# A nanobody at the strand edge of a gamma-butyrobetaine hydroxylase-like domain

The edge of a beta sheet poses a mixed chemical problem. Its backbone amides and carbonyls give up water when a partner arrives, so they need well-aimed hydrogen bonds in return, while neighboring hydrocarbon side chains call for a matching nonpolar shape. The gamma-butyrobetaine hydroxylase-like N-terminal domain-containing protein from Pseudomonadota presents such a site, with an accessible strand near its amino terminus set among hydrophobic and acidic residues.

Target sequence: MIPENIILSENKKELTLEYGATKSVMSAEFLRVNSPSAEVKGHSPAQKKTVSGKRAVSINSIELVGNYAIKLIFDDGHATGIYTWQYLKELFNGKDKIWKEYITELRKKGLNRD

Starting nanobody (VHH) sequence: QLQLVESGGGLVQPGGSLRLSCAASGFIFYLRAMAWVRQPHGKGLEYIAQISWSSKYIYYSDSVKGRFTISRDNAKNTLYLQMNSLKPEDTAMYYCAKAHNSSSLEGLYKGQGTQVTVSS

Backbone model:
């Protein structure tokens, strides 16, 4: 489903997607650490990286990729993630679970958000 | 700096047509849903048309449906309103606006407006 409205907050730390009367809000940090790029996801599940230290990250800019996706360009230089509309919806639908798993993995590996 | 600049208003006879334009700058136009609202003299704002960033989703109020056409050119950062079969009750100040969900007038950022007057 294609969103009707795509809004980056003034401080560039929140992305809002609007679908009629409903909306999804995701932080730049959440999007950054779940980037679909090979740098984050790898080429197999065993290669997936736990990205840390991204509490303060912001989205510098957003590029359209055809009519099917956006590319998010982060202020830490990460710009290789292409987020399809389906992936963005999957991220939002699973946001709480994905975030809890991420925090658990940071703790397990002795990492943090800072 | 965020700007919305409307143009194309004027005096027109009943049954006539006008095309309004809105030049946008200072925000990511091609990602933003946009709207036209109008305010007749001495009355409140009326939300009349809205278009999604991709132009896939379009809304019209009953008062203008079938007579007005909203469109956009994302390469030129421009929003349009083609107004046909104009009636005296269409006389109003017309504003371009950044839309958000539910066609809400609350907190709406709009331009300075362009006057449309429909009179014999």
């Amino acid at each position: 489903m294609i969103p009707e409205n795509i809004i980056l907050s003034e401080n560039k730390k929140e992305l809002t997607l609007e679908y009629g009367a409903t909306k999804s809000v995701m932080s730049a940090e959440f999007l950054r650490v779940n980037s679909p790029s090979a740098e984050v996801k790898g080429h197999s599940p065993a290669q997936k990286k736990t990205v840390s230290g991204k509490r303060a990250v912001s989205i510098n800019s957003i590029e359209l990729v055809g009519n099917y996706a956006i590319k998010l360009i982060f202020d830490d230089g990460h710009a290789t993630g292409i987020y399809t509309w389906q992936y963005l919806k999957e991220l939002f639908n699973g946001k709480d679970k994905i975030w809890k798993e991420y925090i658990t993995e940071l703790r397990k590996k002795g990492l943090n958000r800072d | 700096q965020l700007q919305l600049v409307e143009s194309g208003g004027g005096l027109v006879q009943p049954g006539g047509s006008l095309r309004l334009s809105c030049a946008a700058s200072g925000f990511i136009f091609y990602l933003r849903a946009m709207a036209w609202v109008r305010q007749p003299h001495g009355k409140g704002l009326e939300y009349i048309a809205q278009i999604s960033w991709s132009s896939k989703y379009i809304y019209y109020s009953d008062s203008v449906k079938g007579r007005f056409t909203i469109s956009r050119d994302n390469a030129k950062n421009t929003l349009y309103l083609q107004m046909n079969s104009l009636k005296p009750e269409d006389t109003a100040m017309y504003y371009c606006a950044k839309a958000h969900n539910s066609s809400s007038l609350e907190g709406l950022y709009k331009g300075q407006g362009t006057q449309v007057t429909v009179s014999s």

All structures and outcomes described here are computed predictions, and none comes from an experiment. Residues are numbered sequentially along each chain, without an antibody numbering scheme. Each round makes an edit to the running best, which is at first the starting design, and compares the two.

## Round 1: L31->G

L31->G is predicted to be very harmful. The binder's L31 forms a main-chain hydrogen bond with target I6 and rests its side chain against I6, I62 and L64. With glycine, the nanobody can no longer be placed reliably on the target. The likely cost is lost hydrophobic cover, perhaps along with a looser loop.

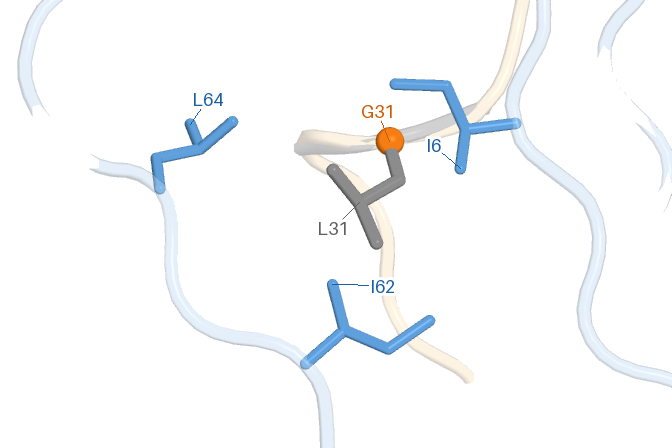
L31->G is laid onto the earlier design's pose, with the old side chain in gray, the new residue in orange and target I6, I62 and L64 in blue. In every panel, a dashed line is a polar contact in that particular model; the text follows the consensus of the predictions, so the two can differ.

## Round 2: A99->T

This edit is expected to hurt. The binder's A99 hydrogen-bonds to target N5 through its backbone, which threonine could also do in principle, yet the variant's binding geometry is uncertain. The contacts do not explain this, though a beta-branched side chain might disturb the base of the loop.

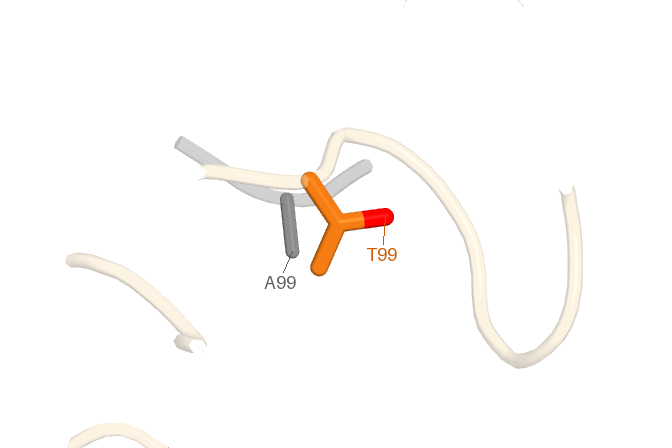
A99->T is shown with no target residue near enough to draw.

## Round 3: H100->T

The H100->T variant is expected to be a weaker binder. H100 only grazes target N5 and E18, but threonine leaves the complex without a dependable arrangement. Such faint contacts offer little explanation, and the effect may lie in the loop's shape.

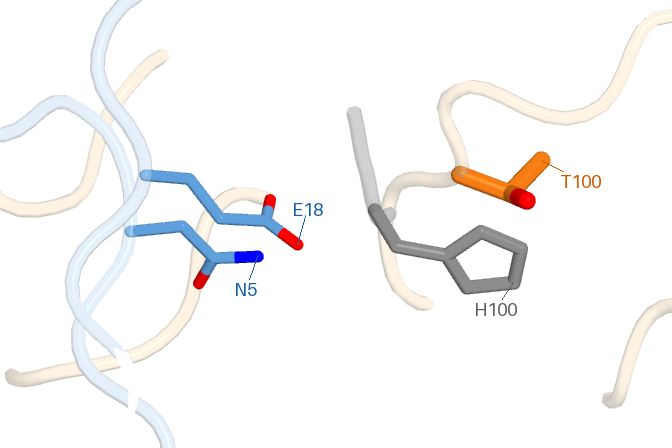
H100->T appears beside target N5 and E18.

## Round 4: L31->N

Asparagine at binder position 31 is expected to hurt badly. It is close to leucine in size, but brings a polar amide to the place where leucine meets target I6, I62 and L64, and no convincing binding mode remains. Taken with glycine, this suggests that the patch needs bulk that is also nonpolar.

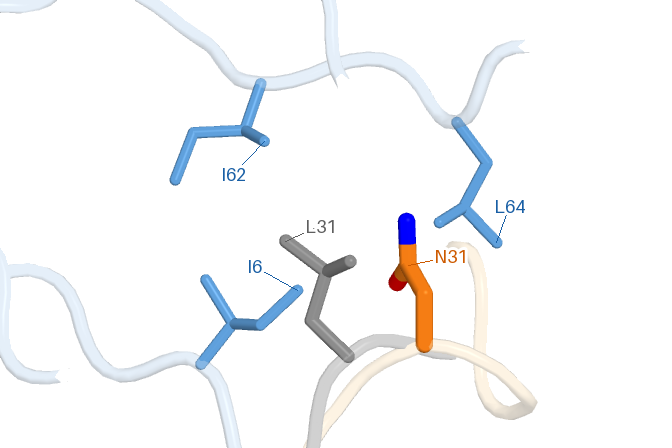
L31->N is shown with target I6, I62 and L64.

## Round 5: Y30->F

Y30->F is predicted to be strongly harmful. The binder's Y30 lies against target L64 and hydrogen-bonds to the backbone of I62. Phenylalanine keeps the ring but lacks the hydroxyl, and the variant finds no settled position. One possible reason is that a wholly nonpolar ring sits poorly beside the target's polar backbone.

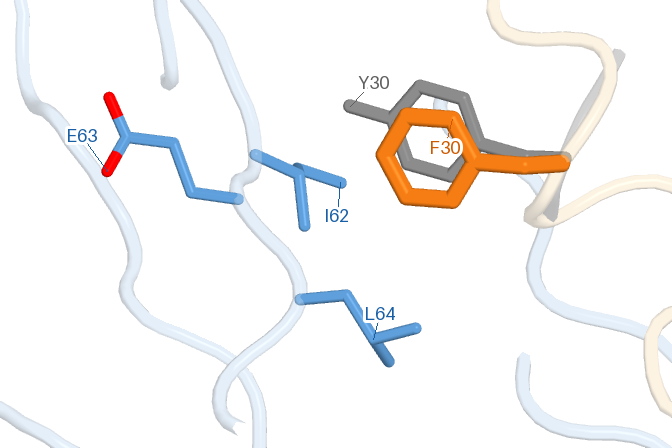
Y30->F is drawn near target I62, E63 and L64.

## Round 6: W53->Y

With W53->Y, the nanobody is expected to be a far weaker binder. W53 nestles among target I2, E4, I6, L64 and W85, donates a hydrogen bond to the P3 backbone and pairs its main chain with that of E4. Tyrosine yields no trustworthy complex. Its hydroxyl may point into nonpolar surroundings where it finds no partner.

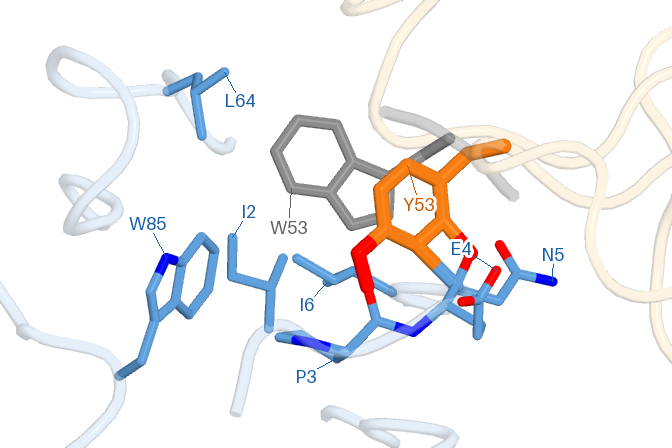
W53->Y is shown among target residues including I2, P3, I6, L64 and W85.

## Round 7: W53->F

W53->F is predicted to be helpful, and the variant becomes the running best. Phenylalanine retains the main-chain bond with target E4 and the contacts with I2, E4, I6 and W85. It touches P3 instead of hydrogen-bonding to it, and in this model does not reach L64. The indole's hydrogen bond thus appears dispensable, and a plain hydrocarbon ring may suit the pocket better.

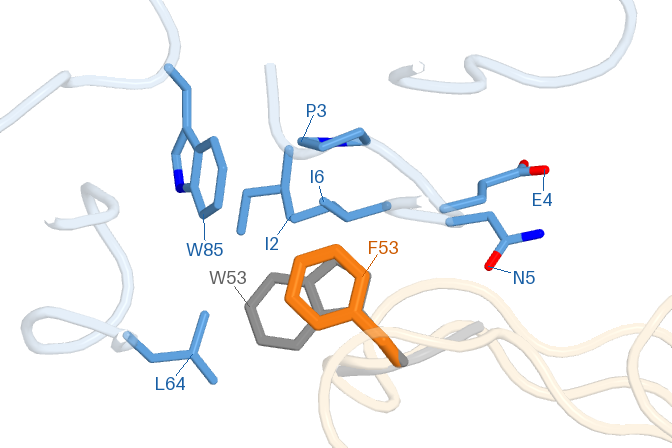
W53->F is drawn with target I2 through I6, L64 and W85.

## Round 8: A33->H

This edit is expected to hurt severely. The binder's A33 sits against target N5 and hydrogen-bonds to it through the backbone, whereas the histidine variant cannot be positioned with confidence. Where the chains approach this closely, there is probably room for a methyl group but not an imidazole.

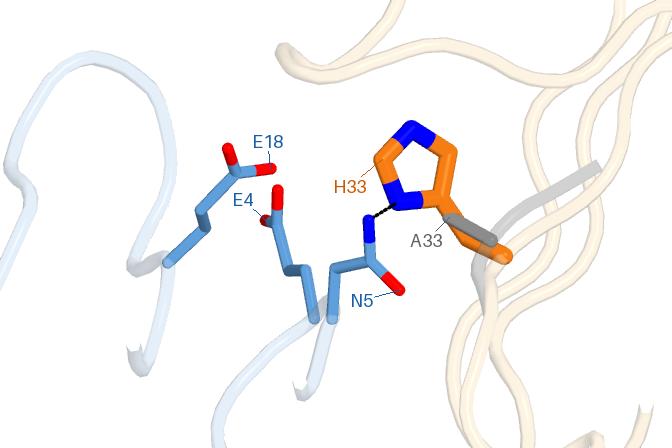
A33->H appears with target E4, N5 and E18.

## Round 9: F53->L

Leucine at binder position 53 is predicted to be very harmful. F53 fills the space lined by target I2, P3, E4, I6 and W85, and no clear binding mode survives its replacement. Hydrophobicity alone seems insufficient, since leucine lacks the ring's reach and flat face.

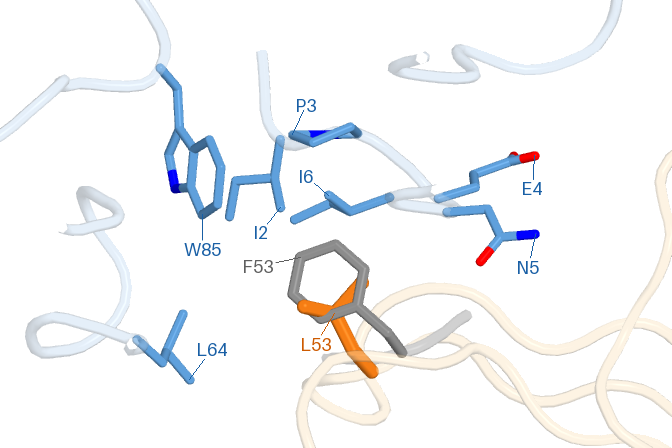
F53->L is shown with target residues including I2, P3, E4, I6 and W85.

## Round 10: Y30->N

Y30->N is predicted to be harmless but brings no gain, so the running best keeps tyrosine. N30 still touches target L64 but lacks the hydrogen bond to I62, and the binder's K56 and Y57 lose contact with target I2. Loss of the I62 bond is therefore unlikely to explain the phenylalanine result by itself. Polarity may matter more, although phenylalanine was tested while position 53 still held tryptophan.

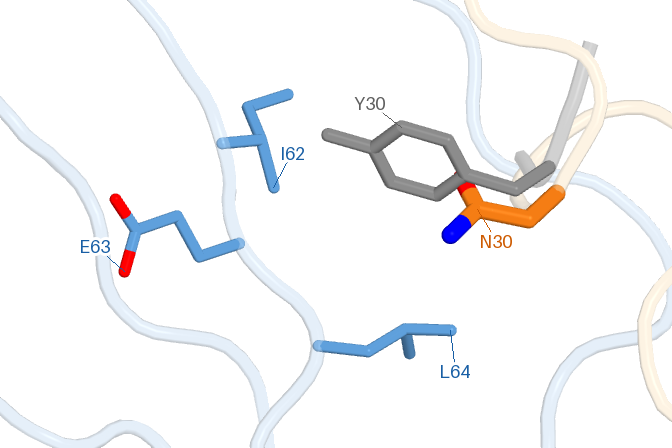
Y30->N is shown beside target I62, E63 and L64.

## Round 11: R32->V

The R32->V variant is expected to be a much weaker binder. In the running best, R32 lies along target I7 and hydrogen-bonds to N5. With valine, the orientation of the complex becomes doubtful. Arginine offers both a long hydrocarbon stem and a polar tip, and short, branched valine probably replaces neither well.

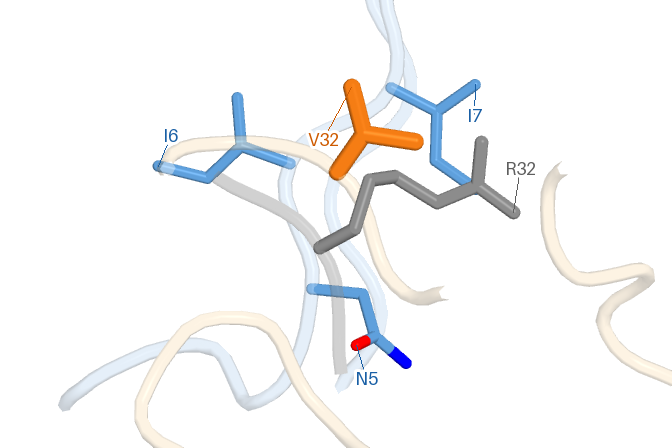
R32->V is drawn next to target N5, I6 and I7.

## Round 12: H100->D

H100->D is expected to help, and it joins F53 in the running best. H100 has no persistent target contact at this stage, while D100 sits near target E18, a pairing of like charges that would ordinarily be unfavorable.

The benefit may come through its neighbors. The binder's N101 gains hydrogen bonds to the backbone of target G20 and T22, and its S102 gains one to target K23, although R32 loses its bond to target N5. Aspartate plausibly favors a loop shape that histidine and threonine do not, and that outweighs the repulsion.

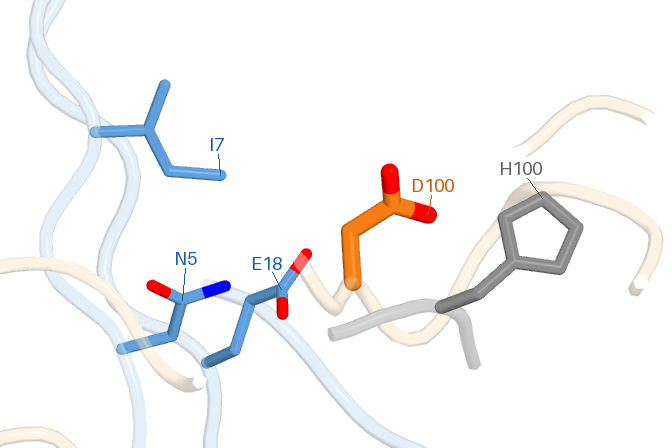
H100->D appears with target N5, I7 and E18.

## Round 13: Y30->H

Histidine at binder position 30 is expected to make little difference, and tyrosine stays. Like asparagine, it preserves the contact with target L64 while giving up the hydrogen bond to I62. This fits the idea that the position accepts varied shapes if they carry a polar group.

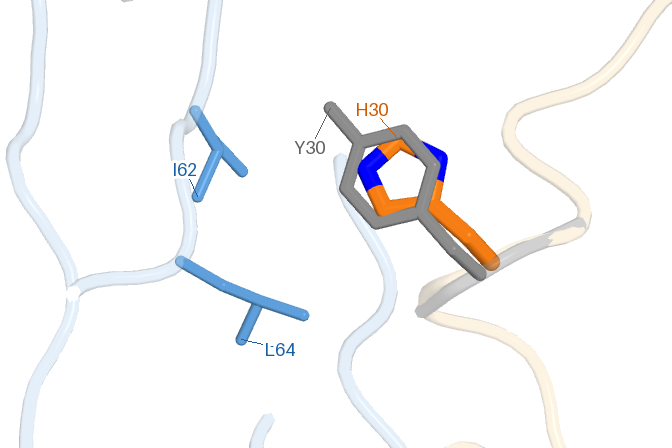
Y30->H is shown near target I62 and L64.

## Round 14: R32->Y

R32->Y is predicted to be highly harmful. Here the binder's R32 leans on target I7 without bonding to N5, yet tyrosine still leaves the binding mode unresolved. That hydrogen bond is thus unlikely to be arginine's whole contribution. Its flexibility or positive charge, which valine and tyrosine both lack, may also count.

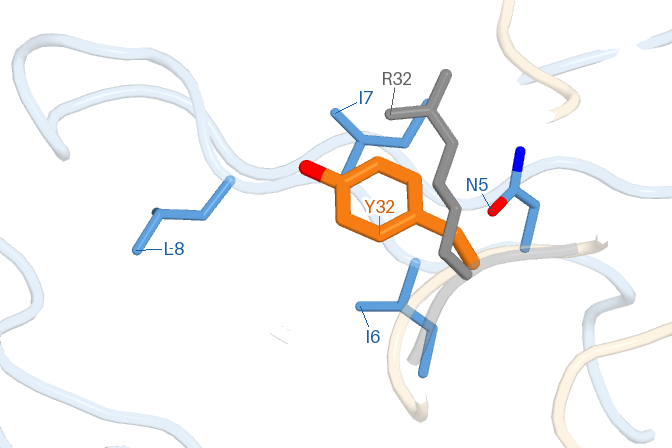
R32->Y is laid onto the earlier design's pose beside target N5, I6, I7 and L8.

## Round 15: I28->P

With I28->P, the nanobody is expected to be a stronger binder, and the edit is carried forward. Neither residue makes lasting contact with the target, but the binder's R32 regains its hydrogen bond to target N5. Proline restricts backbone rotation, so it may hold the following residues in a shape suited to the target strand.

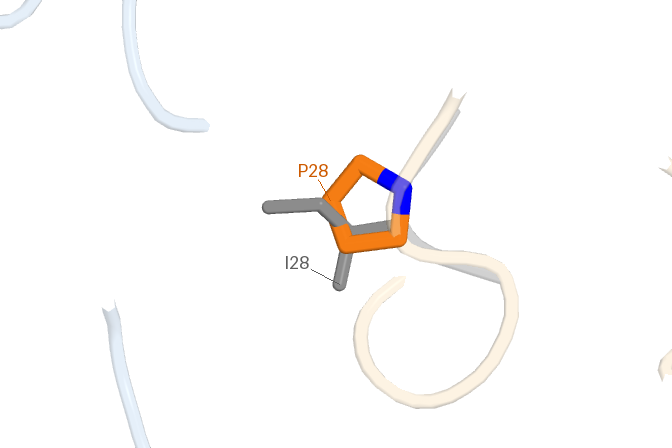
I28->P is shown with no target residue close enough to include.

## Round 16: S52->Y

This edit is expected to hurt greatly. The binder's S52 touches target E4, and tyrosine extends to I2 and P3 as well. Around it the interface shifts: binder R32 gains contact with target N5, while binder A33 trades its packing against N5 for contact and a main-chain bond with E4.

Meanwhile, the binder's F53 loses its own main-chain bond with E4, and Y57 loses touch with that residue. The larger side chain seems to buy extra contact at the price of the original backbone pairing.

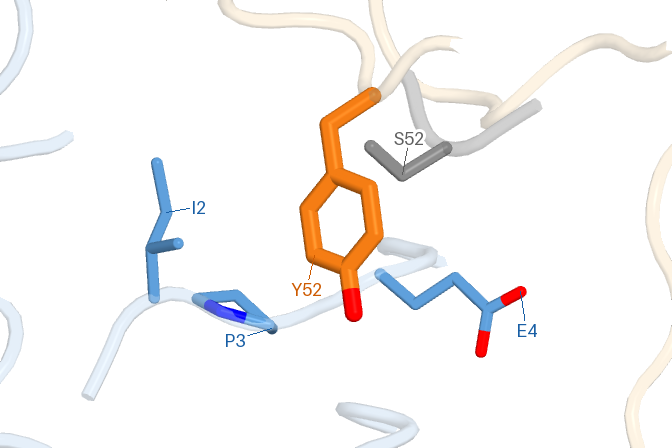
S52->Y is drawn with target I2, P3 and E4.

## Round 17: F53->V

Valine at binder position 53 is predicted to be severely harmful. In the running best, F53 contacts target I2, P3, E4, I6, L64 and W85 and pairs with the E4 backbone. The valine variant has no reliable placement. Smaller even than leucine, it probably leaves much of the pocket empty.

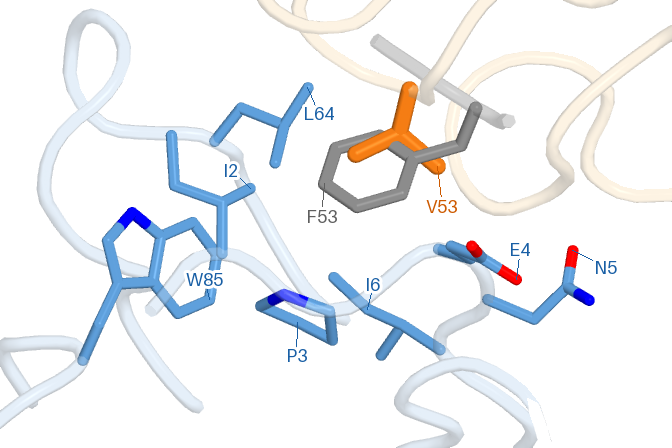
F53->V appears among target I2 through I6, L64 and W85.

## The design with I28->P + W53->F + H100->D

The overall best design carries I28->P + W53->F + H100->D. It is expected to be a far stronger binder than the start, and its interface is modelled with confidence.

Final sequence: QLQLVESGGGLVQPGGSLRLSCAASGFPFYLRAMAWVRQPHGKGLEYIAQISFSSKYIYYSDSVKGRFTISRDNAKNTLYLQMNSLKPEDTAMYYCAKADNSSSLEGLYKGQGTQVTVSS

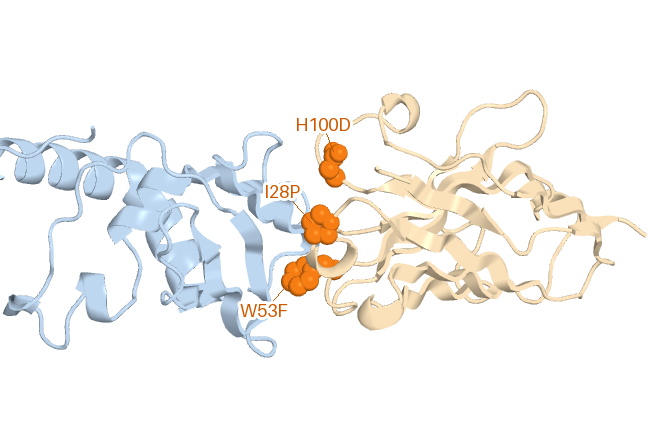
The whole final complex is shown with the target in pale blue, the binder in pale orange and the side chains that differ from the start as orange spheres.

## What this target wants from a binder

The predictions favor a binder that grips the target's first strand with its own backbone. Binder positions 31 and 53 pair with the main chain of target I6 and E4, while the backbones of 33 and 99 bond to target N5. Hydrophobic side chains flank this pairing: leucine at 31 covers target I6, I62 and L64, and phenylalanine at 53 occupies the pocket around target I2, I6 and W85. Tryptophan serves less well there, and tyrosine, leucine and valine fare far worse.

Among the residues tried, the models prefer arginine at binder position 32, alongside target I7, and a side chain with a polar group at 30, whether tyrosine, asparagine or histidine. Proline at 28 and aspartate at 100 appear to act indirectly, the latter perhaps by presenting binder N101 to the backbone of target G20 and T22.

The predictions disfavor enlarging the binder's A33, S52 or A99, making position 31 small or polar, and placing phenylalanine at 30, valine or tyrosine at 32, or threonine at 100. Added contact seems to be a poor bargain here when it disturbs the pairing of the two backbones.